The site on this target, a bacterial RNA-binding protein, poses a mixed chemical problem. One loop presents neighboring phenylalanines followed directly by acidic residues and a proline, while the nearby strands mix leucines with polar and charged groups. A binder has to cover the nonpolar surface without stranding those charges away from water.

Target sequence: MCQMNVVLKKNGGQEKIMENVTHLEVTGEGVLVSTFFEDPKLVKSAWVKSIDFLGGTVTLNKKAADNG

Starting antibody Fv: VH: QVQLVQSGAEVKKPGASVKVSCKASGYDVKYAVINWMRQAPGQGLEWMGWIKFQNGETTYADKFQGRVTFTLDTSISTAYMELSRLRSDDTAVYYCARSWPYGFGRPKYWGQGTLVTVSS VL: DVVMTQSPLSLPVTLGQPASISCRSSQSLLSIDGLNVLHWYLQKPGQSPQLLIRLASNRASGVPDRFSGSGSGTDFTLKISRVEAEDVGVYYCMQTLQEPYTFGQGTKLEIK

Here is the predicted structure of the unmutated complex.
Amino acid sequence: MCQMNVVLKKNGGQEKIMENVTHLEVTGEGVLVSTFFEDPKLVKSAWVKSIDFLGGTVTLNKKAADNG
Amino acid sequence: QVQLVQSGAEVKKPGASVKVSCKASGYDVKYAVINWMRQAPGQGLEWMGWIKFQNGETTYADKFQGRVTFTLDTSISTAYMELSRLRSDDTAVYYCARSWPYGFGRPKYWGQGTLVTVSS
Amino acid sequence: DVVMTQSPLSLPVTLGQPASISCRSSQSLLSIDGLNVLHWYLQKPGQSPQLLIRLASNRASGVPDRFSGSGSGTDFTLKISRVEAEDVGVYYCMQTLQEPYTFGQGTKLEIK
């Protein structure tokens, strides 16, 4: 439960961004994700659409424009 | 494709100062921590401290406190290390290296090193 | 400060034979997250250090599987199952659990 899979919603599916994510940070540039081991990855222009705590999945969407 | 490119070798006299640059590139430069290490000829590695790109926060090892200053120019993604009141035993190769806060601070990507020679 | 002590300091090895390097810390390197915050680096002649093993046992990307790390608390080991010519250099353990970050003295691996 303290480790999450992060995916990006695409037209007709999902792109796997990172497994075993231990840190997720919402920034002005997008969503930053990292594990204890791997380099951090910035998913530019993304936002958190949903978090499935039981399934261990965070779903991201891309910003089309400033929505908030 | 993280790269750290350091400035060229320096020859200095005792009592002078030296400023070594470290230009970083990569998608996560904004969130990186730059560590500084040195290695005297034939000797081991010694950590000098770090600086965060995000906010300019610094930590210096006690041995260098008062003689070393880390700075940034965020517009060109460059970190600097300035060491003052140089002595002959400051002769060393100086390295910058990037670490990640949530990766337990370990330096992963290293610059090529900058030889600083201090001699009279 | 956490003192890191490596042994041996000089390690001549025959090509194709195993090698083992020890690193002992003056304090436990076990974090609250249950990870040992000890890393291994190789500095090949004339080069910058390169990361081999992170968090005691996790190989960094691109590092051959003949390299392995183990240990916990204060005692750590780097093993090379079969030494190759490209493995020549100085090996350092490093702790980043607490500041100042500290390195072992280095172990110089040479082909005899």

All structures and binding effects described here are computed, and none has been measured. Residues are numbered sequentially along each chain. Each round mutates the parent sequence, meaning the best design so far.

Round 1 tests light-chain R54Y. This framework arginine rests against target Phe37, hydrogen-bonds to its backbone and forms a salt bridge with target Glu38. With R54Y, the binder is predicted to bind about as before. The tyrosine keeps only the packing on Phe37. Elsewhere, heavy-chain Tyr102 gains a hydrogen bond to target His23, and heavy-chain Arg106 stops packing on Phe37. The lost polar contacts may be worth little or may be offset, and the parent sequence stands.

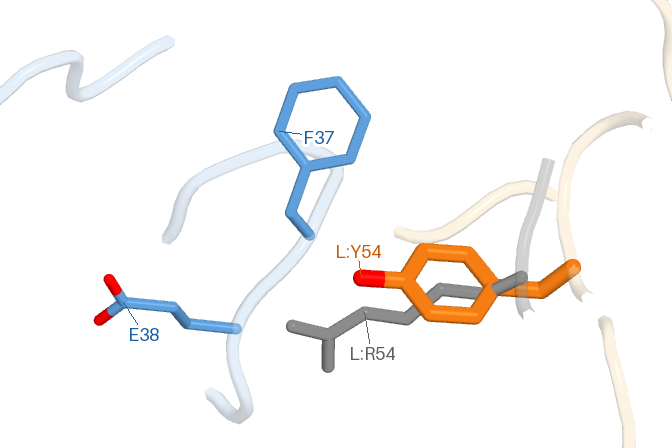
Light-chain R54Y beside target Phe37 and Glu38, with the old side chain gray, the new one orange and target residues blue. These views use one predicted model apiece and draw its polar contacts as dashes; a bond that most other predictions lack is treated as absent in the text.

Round 2 pairs heavy-chain Q54R with light-chain D33Y. The glutamine, in CDR-H2, has no lasting contact with the target, while the aspartate, in CDR-L1, lies against target Phe36. As far as predicted binding goes, the pair is beneficial. The new arginine forms a salt bridge with target Glu25, and the tyrosine takes over the contact with Phe36. An added charge pair could help, as could replacing a carboxylate with a ring beside a phenylalanine, but this round cannot separate the two. Both mutations enter the parent sequence.

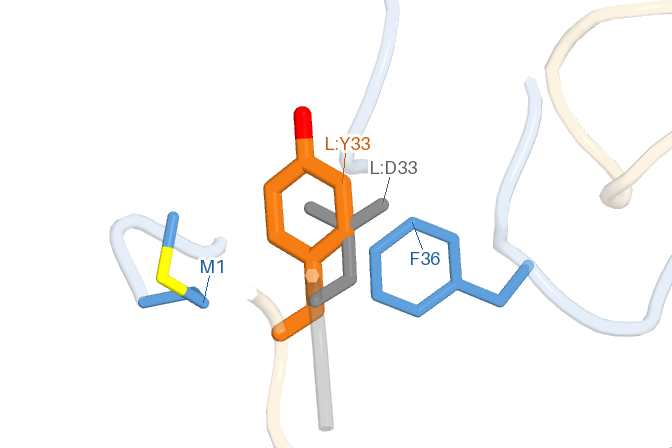
Light-chain D33Y with target Met1 and Phe36.

Round 3 combines heavy-chain Y27W and Y109F. Tyr27, in CDR-H1, only grazes target Leu42, and Tyr109, in CDR-H3, packs against and hydrogen-bonds to target Asp39. Together, the changes leave modelled affinity essentially unaltered. The tryptophan spreads over target Leu32, Pro40, Lys41 and Leu42, but the phenylalanine, lacking a hydroxyl, nearly loses Asp39. Heavy-chain Lys30 also stops packing on target Glu29. Gains and losses may cancel, and neither mutation is kept.

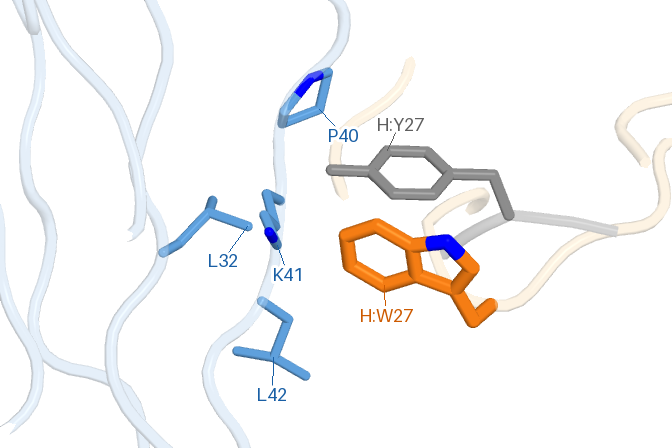
Heavy-chain Y27W with target Leu32, Pro40, Lys41 and Leu42, the old binder superimposed on the new pose.

Round 4 makes heavy-chain K108R in CDR-H3, where the lysine lies against target Asp39 and forms a salt bridge with it. The computed effect is neutral for binding. Although the arginine retains the charge, it makes no stable target contact, which suggests that this particular salt bridge contributes little. The lysine stays.

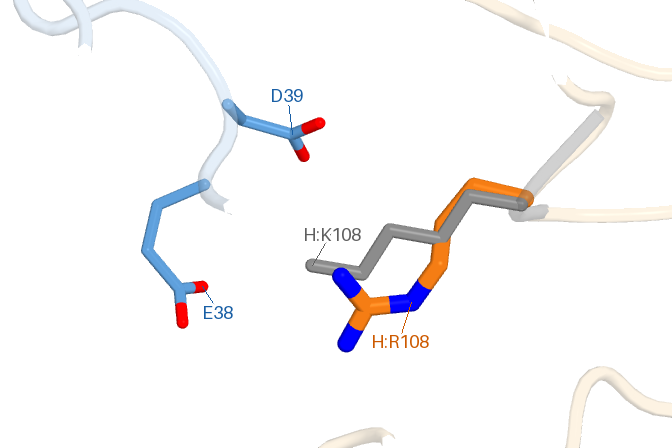
Heavy-chain K108R with target Glu38 and Asp39.

Round 5 tries light-chain R54V. In the current parent sequence, the arginine contacts target Phe37 through packing and a backbone hydrogen bond. With R54V, the binder may well bind just as before, according to the prediction. Valine still touches Phe37 but cannot supply the hydrogen bond. As in round 1, nonpolar contact seems sufficient here. The mutation is not carried forward.

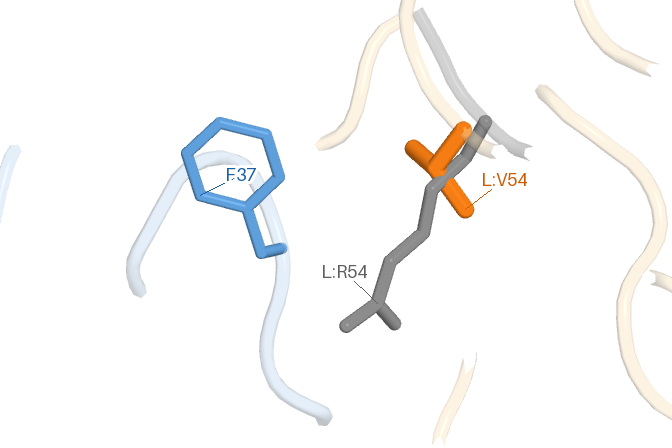
Light-chain R54V next to target Phe37.

Round 6 introduces heavy-chain Y31R and R54H. Tyr31, in CDR-H1, sits on target Thr27 and Leu32 and hydrogen-bonds to Glu29, while heavy-chain Arg54 pairs with target Glu25. For binding the target, the combination is predicted to be detrimental. The new arginine reaches Leu32 and forms a salt bridge with Glu29, but leaves Thr27 uncovered. The histidine finds no steady partner, and heavy-chain Lys30 loses its packing on Glu29. The cost could come from losing the tyrosine ring, the Glu25 bridge or both. The parent sequence is unchanged.

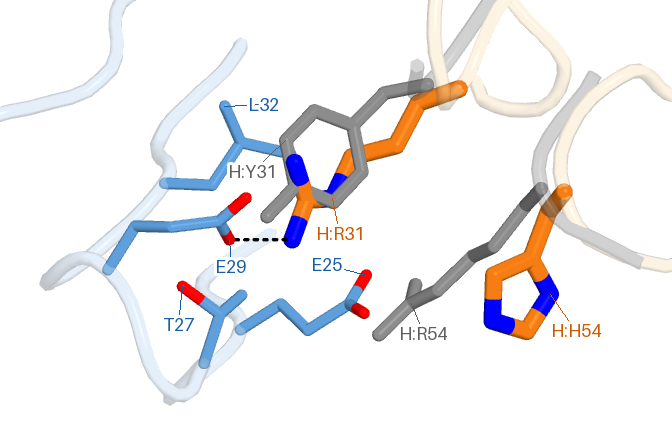
Heavy-chain Y31R and R54H with target Glu25, Thr27, Glu29 and Leu32.

Round 7 couples heavy-chain Y31A with light-chain N58T. The tyrosine contacts target Thr27, Glu29 and Leu32, and the asparagine, in CDR-L2, leans on target Phe37. These changes sharply decrease the binder's predicted affinity. The complex cannot be modelled reliably, so there are no new contacts to interpret. Cutting the tyrosine back to a methyl group is a plausible cause, consistent with round 6, although neither round changes that residue alone. Both mutations are dropped.

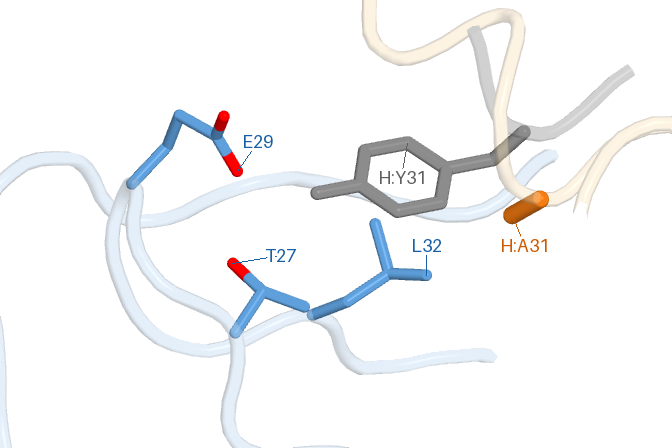
Heavy-chain Y31A with target Thr27, Glu29 and Leu32.

Round 8 tests heavy-chain D28L and Y102W. Asp28, in CDR-H1, just brushes target Leu42, and Tyr102, in CDR-H3, rests on target His23. The predicted effect is favorable for binding. The leucine settles against target Pro40 and Leu42. The tryptophan hydrogen-bonds to His23 and covers it along with target Leu32, Ser34 and Pro40. Heavy-chain Trp100 also gains a hydrogen bond to target Asp39, while heavy-chain Lys30 gives up packing on target Glu29. Fuller burial of the leucine and proline surface is a likely explanation, and either mutation could contribute. Both join the parent sequence.

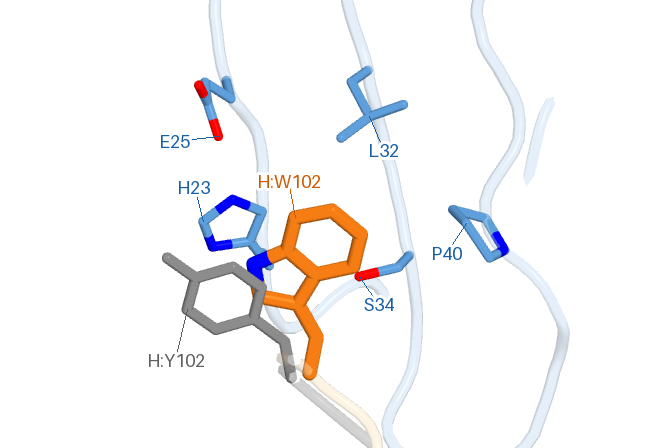
Heavy-chain Y102W with target His23, Glu25, Leu32, Ser34 and Pro40.

Round 9 makes heavy-chain W100Y in CDR-H3. The tryptophan lies over target Asp39 and Pro40 and hydrogen-bonds to the aspartate. With W100Y, the binder is expected to bind the target more avidly. The tyrosine keeps the packing without that hydrogen bond. Heavy-chain Leu28 now reaches target Lys41 and heavy-chain Tyr31 regains a hydrogen bond to target Glu29, while light-chain Tyr33 loses a contact with target Met1. The local contacts do not explain the gain, though the smaller ring may let CDR-H1 seat more closely. W100Y is carried forward.

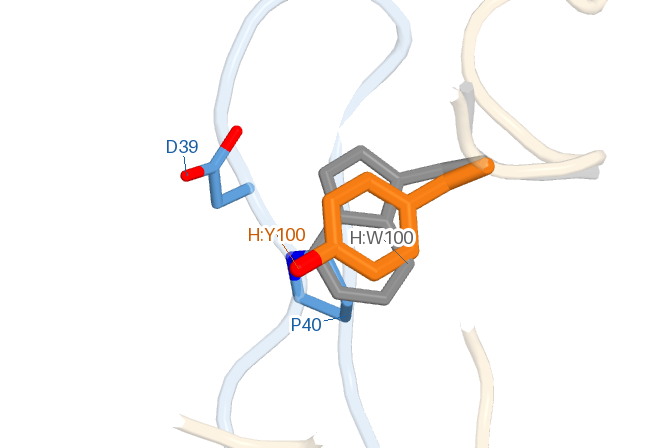
Heavy-chain W100Y beside target Asp39 and Pro40.

Round 10 combines heavy-chain Y100F with light-chain Y33D. The heavy-chain tyrosine touches target Asp39 and Pro40, and the light-chain tyrosine touches target Phe36. In terms of computed binding, the pair is detrimental. Both replacements keep the same partners, so the contacts alone give no reason. Returning a carboxylate to Phe36 may carry a desolvation cost, which would agree with round 2, but the missing hydroxyl at heavy-chain position 100 could also matter. Neither mutation is retained.

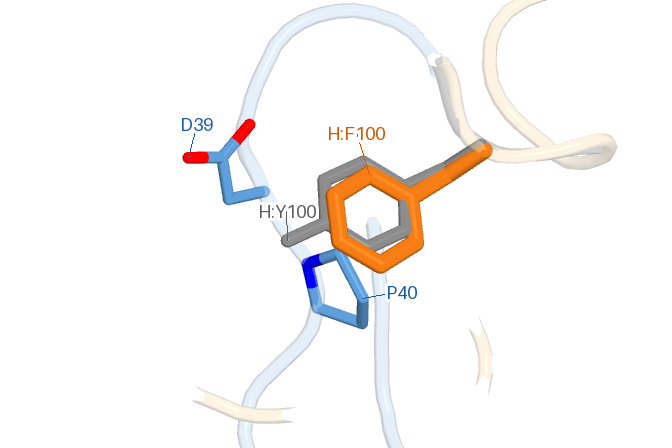
Heavy-chain Y100F beside target Asp39 and Pro40.

Round 11 pairs heavy-chain F104W with light-chain L55Y. The phenylalanine, in CDR-H3, meets target Phe36, and the leucine, in CDR-L2, meets target Phe37. The changes lower the binder's modelled affinity. The tyrosine contacts both target rings and hydrogen-bonds to the Phe36 backbone, yet the tryptophan has no persistent target contact. Losing the heavy-chain hold on Phe36 may outweigh the additions, or the enlarged side chains may crowd each other. The parent sequence stands.

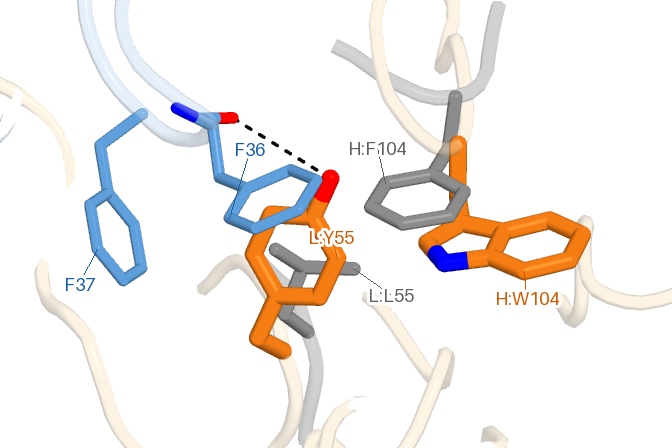
Light-chain L55Y and heavy-chain F104W with target Phe36 and Phe37.

Round 12 tries heavy-chain W102R with light-chain R54Y. The tryptophan spans target His23, Leu32, Ser34 and Pro40 and hydrogen-bonds to the histidine. The light-chain arginine engages target Phe37, its backbone and Glu38. The expected effect is neutral for binding. Heavy-chain Arg102 preserves the His23 hydrogen bond and the packing on His23 and Ser34, but not on Leu32 or Pro40. The tyrosine maintains the Phe37 interactions without the Glu38 salt bridge, and light-chain Asn58 slips off Phe37. The surviving contacts appear to be enough, but neither mutation is adopted.

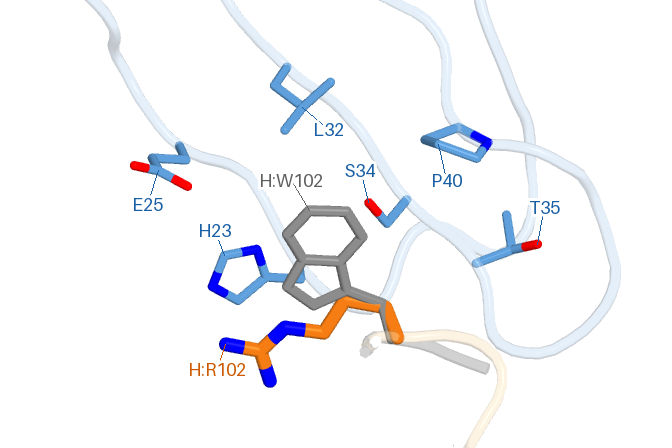
Heavy-chain W102R among target residues including His23, Leu32, Ser34 and Pro40.

Round 13 makes heavy-chain W102Y alone, replacing the same indole over target His23, Leu32, Ser34 and Pro40. With W102Y, the binder is predicted to bind much as before. The tyrosine covers the same residues without hydrogen-bonding to His23, so that bond looks dispensable. This hints that heavy-chain D28L supplies much of the gain in round 8, although heavy-chain position 100 has changed since then. The tryptophan stays.

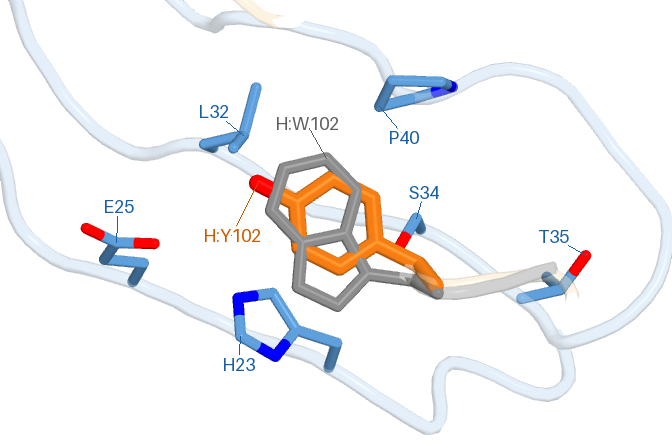
Heavy-chain W102Y among target residues including His23, Leu32, Ser34 and Pro40.

Round 14 couples heavy-chain W102F with light-chain E99D. The tryptophan again starts on target His23, Leu32, Ser34 and Pro40, while the glutamate, in CDR-L3, has no regular target contact. As far as predicted binding goes, the pair is detrimental. The phenylalanine touches only His23 and the aspartate remains unengaged, though heavy-chain Tyr31 picks up target Thr27. Reduced coverage may be responsible, since tryptophan, tyrosine and arginine all reach Ser34 in the preceding rounds. An indirect effect of E99D cannot be excluded, and both mutations are dropped.

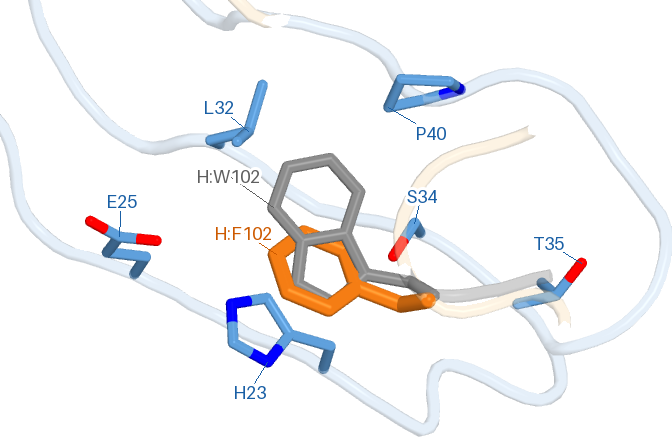
Heavy-chain W102F among target residues including His23, Leu32, Ser34 and Pro40.

Round 15 introduces heavy-chain F104I and light-chain L35Y. Both original residues press against target Phe36, and the leucine, in CDR-L1, also touches target Met1. These changes greatly decrease the binder's computed affinity. The isoleucine still meets Phe36, and the tyrosine contacts Phe36 and Phe37 but leaves Met1. Heavy-chain Arg106 gains packing on Phe37 and light-chain Tyr33 on Met1, while heavy-chain Tyr31 loses its hydrogen bond to target Glu29. These shifts do not account for so large a drop, though a poorer fit around Phe36 is possible. Neither mutation is kept.

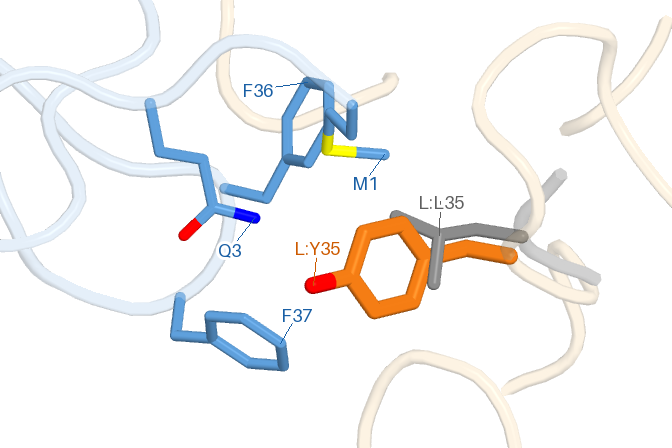
Light-chain L35Y with target Met1, Gln3, Phe36 and Phe37.

The best design overall is the parent sequence from round 9, carrying heavy-chain D28L, Q54R, W100Y and Y102W with light-chain D33Y. It is predicted to bind far better than the start, with moderate confidence in the modelled interface.

Final sequence: VH: QVQLVQSGAEVKKPGASVKVSCKASGYLVKYAVINWMRQAPGQGLEWMGWIKFRNGETTYADKFQGRVTFTLDTSISTAYMELSRLRSDDTAVYYCARSYPWGFGRPKYWGQGTLVTVSS VL: DVVMTQSPLSLPVTLGQPASISCRSSQSLLSIYGLNVLHWYLQKPGQSPQLLIRLASNRASGVPDRFSGSGSGTDFTLKISRVEAEDVGVYYCMQTLQEPYTFGQGTKLEIK

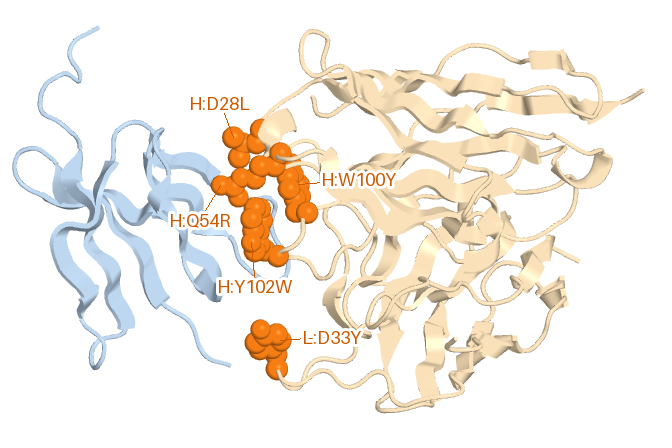
The whole final complex, with the target pale blue, the binder pale orange and side chains that differ from the start as orange spheres.

The predictions favor a closely fitting, largely nonpolar surround for the target's phenylalanines. Heavy-chain Phe104 and light-chain Tyr33 and Leu35 enclose Phe36, light-chain Arg54, Leu55 and Asn58 meet Phe37, and heavy-chain Arg106 hydrogen-bonds to the backbone of both. For target Leu32, Pro40 and Leu42, the favored heavy chain has leucine at 28, tyrosine at 31, and tyrosine rather than tryptophan at 100, the only gain isolated by a single mutation. Heavy-chain position 102 accepts large side chains with a polar group that reach both target His23 and Ser34.

Positive charge complements the acidic residues, with heavy-chain Arg54 facing target Glu25 and heavy-chain Lys30 facing Glu29, although the salt bridges to target Glu38 and Asp39 appear expendable. On evidence from paired mutations, the predictions argue against replacing heavy-chain Tyr31, Arg54 or Phe104, placing a carboxylate against target Phe36, or enlarging the light-chain leucines beside the target's phenylalanines.